User: The target is a PPC domain-containing DNA-binding protein from an unclassified Spiroplasma, possibly just one domain of it.

Target sequence: MKIKKMIGNKYALIIEKDEMIIKTLEQFAIKENIGMAQFQMIGAITNVTLGYIPKKSTDYVKKIFLEQYELLSTIGTIIWDEKDRNKPIIHCHTTFGNDNFNVIGGVIC

Starting 68-residue minibinder: VVQYPRRTRSERENQPVVFIGSEPRIMAALERYARRLGYDDLAEFVADYVDSGEDDPELDEELREALQ

The predicted pose of the binder on its target:
């Protein structure tokens, strides 16, 4: 990841091609000692995994999307586990589109 | 004045940009600054800004003023 700290304790990050989004944001939160925060993502993406819990299941179903997409509404939060101050919790919900304007959405894993 | 390399979408390899602590005043200031530099897409500007590693005092002042 590449990090730029901006005025007002705001940050801009690049998530690089071979980096997983959630793991990268966890590493960022630890490295910069981030408090609770909101974030948004924009731009293009080629490697995103979405999760979903089916109605009658306790297990996530995961799907990997390897094609190029335009990120649309992509927002999340950074919080810290109340029981483990070294464990950041990243929640991120996304929608993204393809070149036919089909939209896919879910929770980023 | 910092001159950014203006990489193409293909050169960026679909690297998403994340804003931590985003809020309307910051996003608007970044958009105005990017447009003044001739960027059509905020994500393209912010990617170049982050990747350059350059300090940009003019942008810093714009952001500071936006937050006052």
């Amino acid at each position: 990841m590449k990090i730029k700290k901006m005025i007002g304790n705001k940050y801009a990050l690049i998530i690089e091609k071979d980096e997983m989004i959630i793991k990268t944001l966890e590493q960022f939160a630890i490295k910069e000692n981030i408090g609770m925060a909101q974030f948004q993502m924009i731009g293009a993406i080629t490697n995103v995994t979405l999760g979903y819990i089916p109605k009658k299941s306790t297990d996530y179903v995961k799907k990997i999307f390897l094609e190029q997409y335009e990120l649309l509404s992509t927002i999340g939060t950074i919080i810290w586990d109340e029981k483990d101050r070294n464990k950041p919790i990243i929640h991120c919900h996304t929608t993204f589109g393809n070149d036919n304007f089909n939209v896919i959405g879910g929770v980023i894993c | 004045v910092v001159q950014y390399p203006r990489r193409t979408r293909s050169e960026r390899e679909n690297q998403p940009v994340v804003f931590i602590g985003s809020e309307p005043r910051i996003m608007a200031a970044l958009e105005r600054y990017a447009r003044r530099l001739g960027y059509d897409d905020l994500a393209e500007f912010v990617a170049d800004y982050v990747d350059s590693g350059e300090d940009d005092p003019e942008l810093d002042e714009e952001l500071r003023e936006a937050l006052q």

Where is the site?

Model: The binder's strand, residues 16 to 20, pairs with two target strands, Y11 to I15 and Q38 to I42. Its helices cover nearby target side chains, including K4, M6, I7 and I42. All structures and outcomes here are predictions, untested by experiment. Each mutant is compared with the template, the best design up to that point.

User: Does L63F help or hurt?

Model: It is predicted to help, and becomes the template. Both side chains reach from helix 4 to target M6 and I7, and the larger ring may cover that hydrophobic patch better. Binder E23 also gains target K10, while G21 loses its hydrogen bond there and D60 and R64 leave target I7.

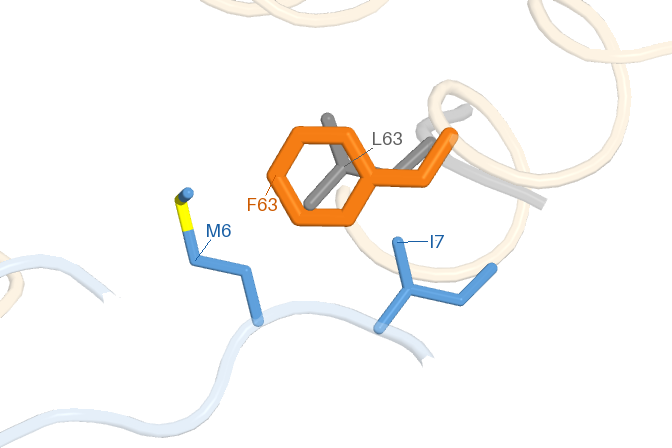
L63F beside target M6 and I7, with the old side chain gray, the new one orange and target residues blue. These views use one predicted model apiece and draw its polar contacts as dashes; the text goes by what most predictions agree on, which may be fewer bonds.

User: Would Q15R, Y49F, E54L and D55Y together compromise the binder's hold?

Model: Likely yes, and severely, with no reliable binding arrangement predicted. In the template, Q15 touches target I14 and Y49 rests on target K4 and M6. That lysine also hydrogen-bonds to E54's backbone and forms a salt bridge with D55. Removing acids near it may be costly, but no single mutation can be blamed.

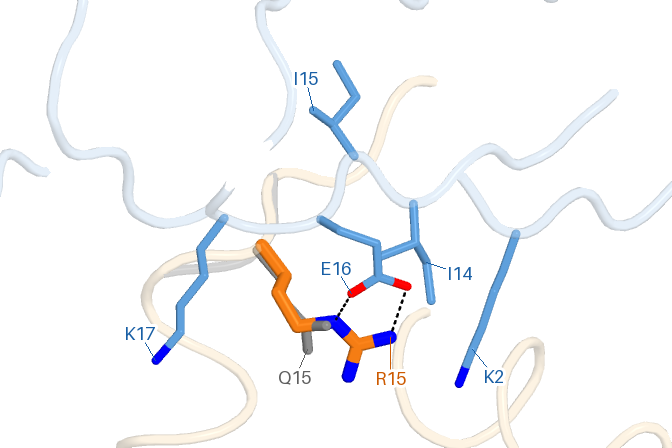
Q15R with target K2, I14, I15, E16 and K17.

User: Is binding diminished in the mutant with V17I, A43Q, D51G and E54I?

Model: Yes, greatly in the prediction, which leaves its placement uncertain. Binder V17 pairs with the backbone of target I42, A43 sits against that residue, and E54 bonds to target K4. Glycine at 51 removes the salt bridge to target K2 and could loosen helix 3, though other causes are possible.

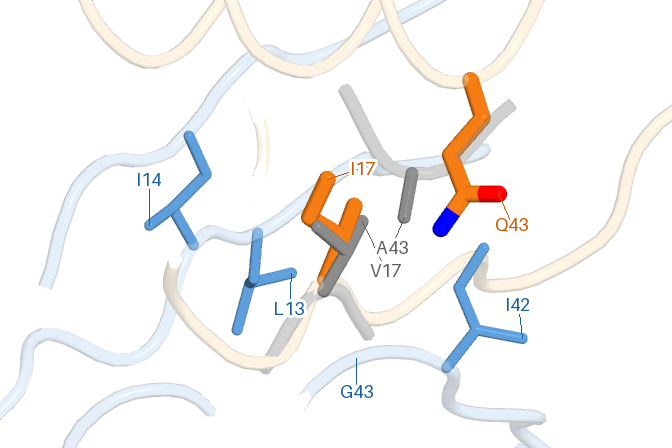
V17I and A43Q with target L13, I14, I42 and G43.

User: Suppose Q15T and F19L are introduced. What happens to binding?

Model: It would likely improve, and both enter the template. Loop position 15 shifts from target I14 to E16. Strand position 19 keeps its backbone bond and side-chain contact with target Q40, but trades target I42 for M6 and A12. Leucine may fit between the strands more easily than a ring, although the credit belongs to the pair.

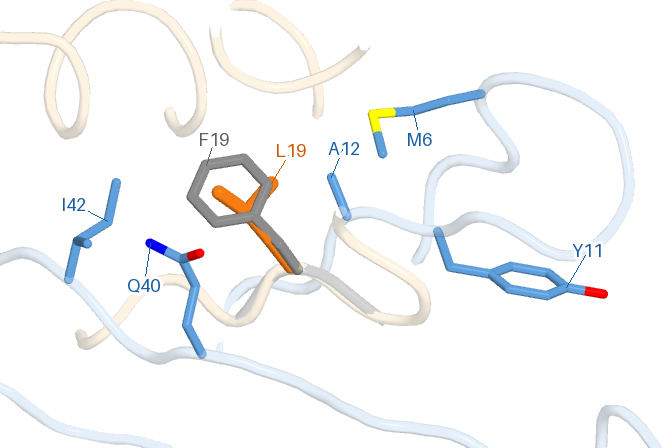
F19L with target M6, Y11, A12, Q40 and I42.

User: Do S22D and E54L help or hurt?

Model: They are predicted to hurt badly, leaving no dependable complex. In the template, S22 hydrogen-bonds to target Q40 just past the binder's strand, and E54's backbone bonds to target K4. A partly buried aspartate could be costly, but E54L may matter as much.

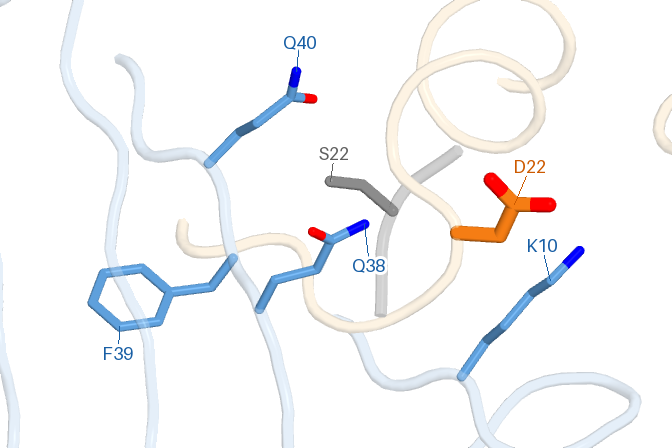
S22D with target K10, Q38, F39 and Q40.

User: Would P16V compromise the hold?

Model: Yes, it would likely weaken it. At the start of the binder's strand, valine keeps proline's backbone bond to target I15 and its contacts with I15 and M41, adding target I45 and L71. Binder N14 and T15 also gain hydrogen bonds to target T46 and A44, respectively. These gains do not explain the setback.

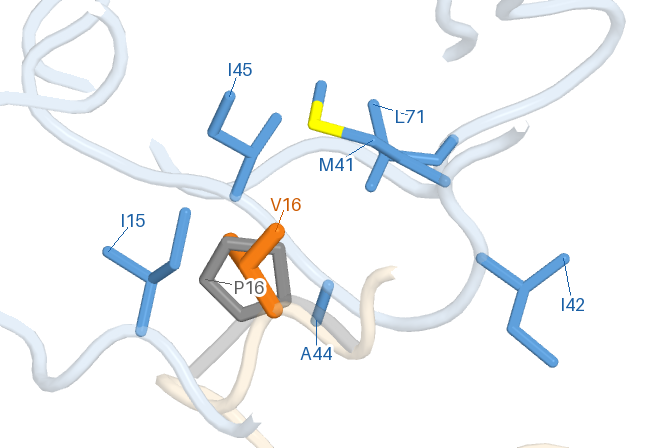
P16V with target I15, M41, I42, A44, I45 and L71.

User: Is binding diminished with Y49E and G53Q?

Model: Yes, sharply, as modelled, and no trustworthy arrangement emerges. Y49 lays its ring from helix 3 against target K4 and M6, while loop residue G53 only grazes K4. Glutamate offers less nonpolar surface, and glutamine may restrict a turn that glycine allows. Either could be responsible.

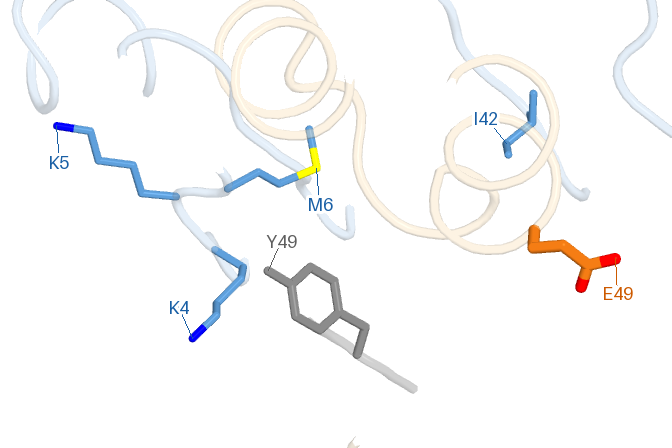
Y49E, laid onto the earlier design's pose, with target K4, K5, M6 and I42.

User: Suppose S22V is introduced. What happens?

Model: Binding would likely improve, so the template takes it. The loop residue gives up serine's hydrogen bond to target Q40 and meets target M6, which binder Y49 stops touching. A small nonpolar group beside methionine seems worth more here than that bond.

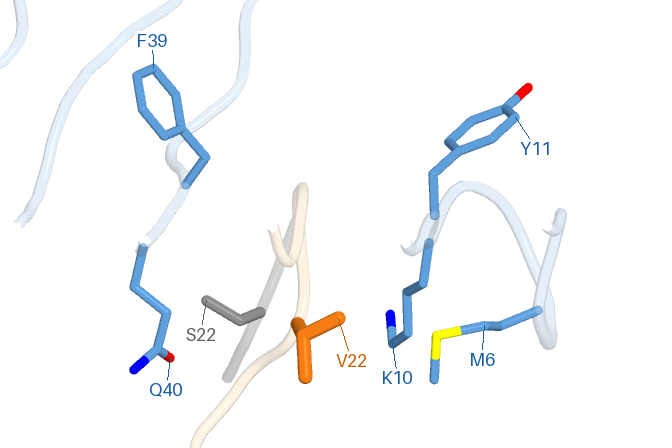
S22V with target M6, K10, Y11, F39 and Q40.

User: Does E54I alone help or hurt?

Model: Neither, by prediction, so the template stays. The hydrogen bond to target K4 uses this loop residue's backbone, which isoleucine also supplies. Elsewhere, binder T15 gains a backbone bond to target A44, and V17 loses side-chain contact with target I42.

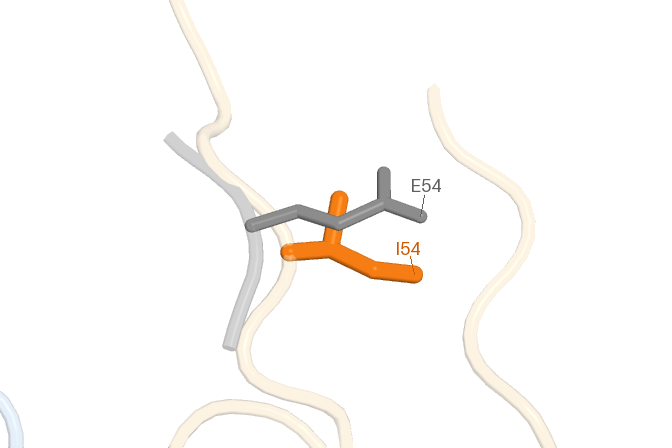
E54I, with no target residue close enough to draw.

User: Would I20L, V50Y, D55I and R64F compromise the hold?

Model: Very likely, and heavily; the prediction cannot place the binder with confidence. Binder I20 nestles among target Y11, L13, F28 and F39, and V50 among target K2, I3, K4, A12 and I14. D55 pairs with target K4, while R64 only brushes target I7. Crowding by tyrosine and the lost salt bridge are plausible causes, neither isolated.

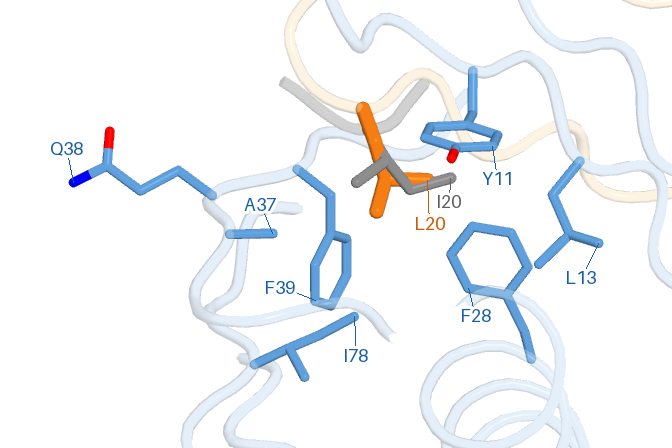
I20L with target Y11, L13, F28, A37, Q38, F39 and I78.

User: Is binding diminished with T15D, V17I, V18T and I20L?

Model: Yes, it is predicted to be weaker, although the strand pairing survives. D15 keeps target I14 and adds E16 and a bond to K17's backbone. I17 touches target I42 as valine does. T18 loses target I15 and L25, and L20 trades target L13 for I34 and A37. A hydroxyl in hydrophobic surroundings or leucine's different shape may contribute.

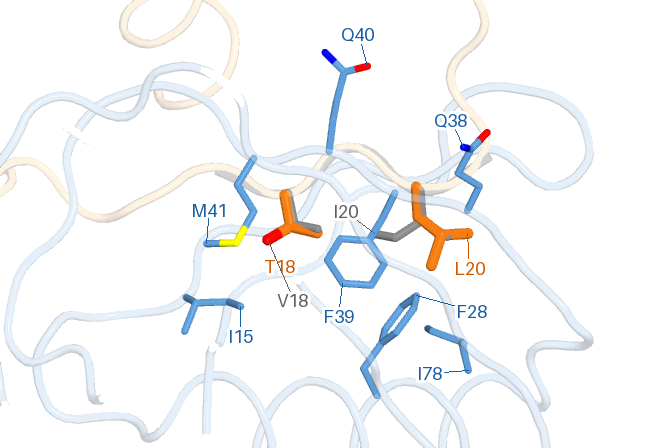
I20L and V18T with target I15, F28, Q38, F39, Q40, M41 and I78.

User: Suppose V18A is introduced. What happens?

Model: Probably little change, and the template stays. In mid-strand, alanine loses target I15, L25 and F39, but keeps M41 and the backbone bond to target L13, whose side chain it now touches. Valine's extra bulk appears dispensable.

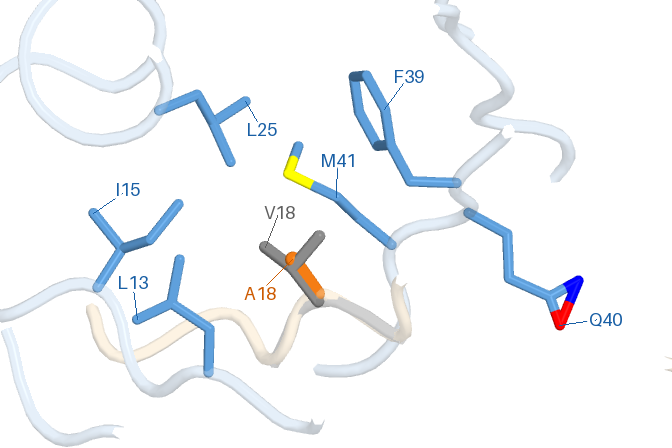
V18A with target L13, I15, L25, F39, Q40 and M41.

User: Do V1M, P16V, V18A and E23D together help or hurt?

Model: They are predicted to help, and all join the template. Position 1 has no lasting target contact either way. V16 adds target L71, A18 again settles against target L13 and M41, and D23 loses glutamate's salt bridge to target K10. Binder E13 and N14 gain hydrogen bonds to target Q68 and T46, respectively, while I20 leaves target L13 and V22 leaves M6. Alone, P16V hurts and V18A is neutral. Perhaps alanine makes room for valine, but the other mutations could contribute.

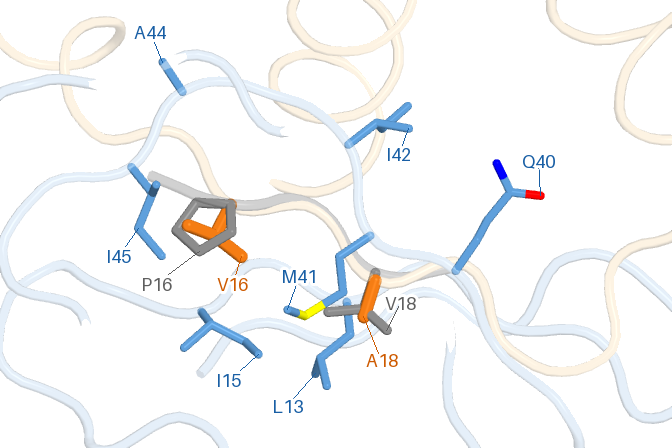
P16V and V18A with target L13, I15, Q40, M41, I42, A44 and I45.

User: Would E54I compromise the hold of this template?

Model: Likely yes, and drastically, with no credible complex predicted. The same mutation is neutral in the earlier template, and E54's backbone bond to target K4 does not explain the difference. Tolerance evidently depends on the rest of the sequence.

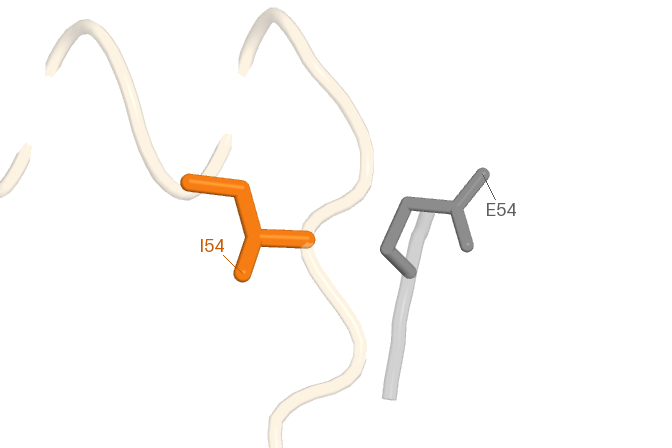
E54I, laid onto the earlier design's pose, with no target residue close enough to draw.

User: Is binding diminished in the A43I mutant?

Model: Yes, in the prediction. Both side chains touch target I42 from helix 3. With isoleucine, binder V50 gains target L13, but A18 loses it, V17 loses side-chain contact with target I42, and N14 loses its bond to the target T46 backbone. The added bulk may nudge the strand out of place.

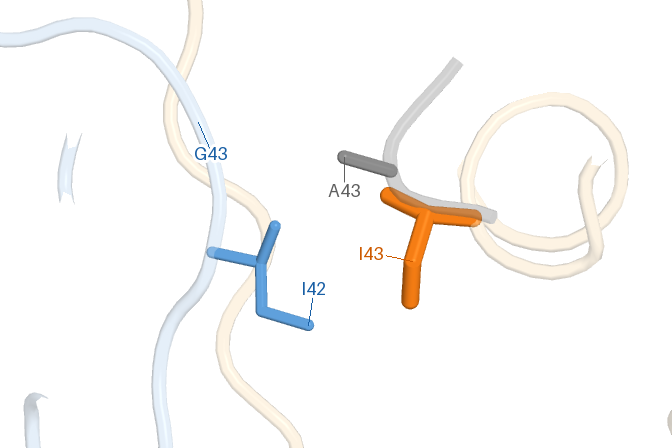
A43I with target I42 and G43.

User: Suppose E65R is introduced. What happens?

Model: Probably little change, so the template stays. Neither side chain at this helix 4 position keeps contact with the target, which may be why reversing the charge matters little. Binder G21 loses its backbone bond to target K10 without evident cost.

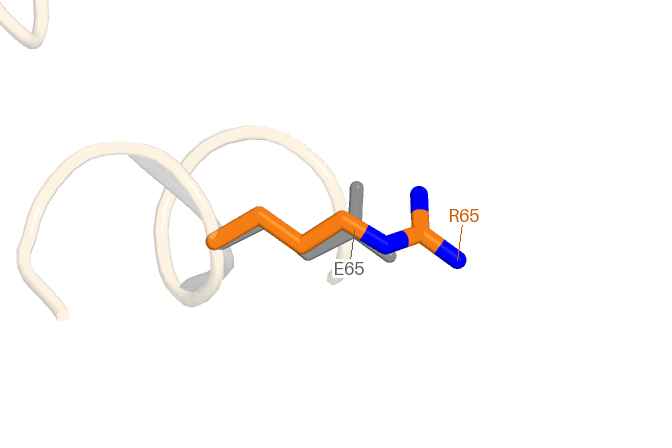
E65R, with no target residue close enough to draw.

User: Which design is best overall?

Model: The template carrying V1M, Q15T, P16V, V18A, F19L, S22V, E23D and L63F. It is predicted to bind far better than the start, with a confidently modelled interface.

Final sequence: MVQYPRRTRSERENTVVALIGVDPRIMAALERYARRLGYDDLAEFVADYVDSGEDDPELDEEFREALQ

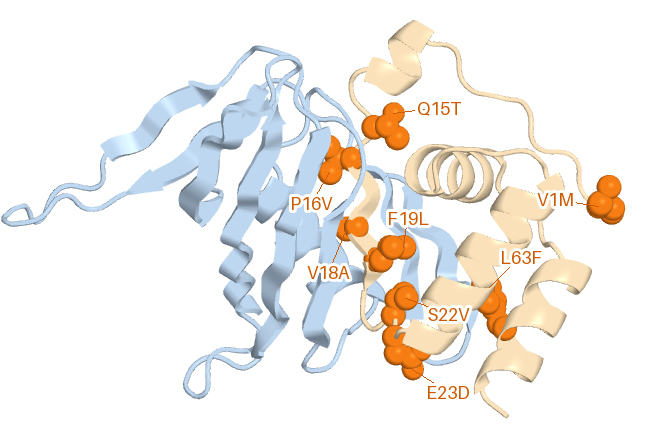
The final complex, with the target pale blue, the binder pale orange and side chains that differ from the start as orange spheres.

User: What does this target want from a binder?

Model: The predictions favor a strand at binder positions 16 to 20 whose backbone bonds alternate between the two target strands, with nonpolar side chains. Valine at 16 and alanine at 18 work in the combination carried forward, leucine at 19 comes with threonine at 15, and isoleucine at 20 meets target Y11, F28 and F39. Just ahead of the strand, binder E13, N14 and T15 supply hydrogen bonds.

Phenylalanine is favored at binder position 63, over target M6 and I7, as are valine at 22 and a small residue at 43, against target I42. The best design also keeps Y49 and V50 against the target's first strands, and acids at 51 and 55 for target K2 and K4, though these positions change only in groups.

The predictions argue against bulk at binder position 43, P16V alone, and replacing E54 with a hydrophobic residue, which is neutral at best. They also caution against trusting extra contacts, or assuming that a mutation behaves alike in every template.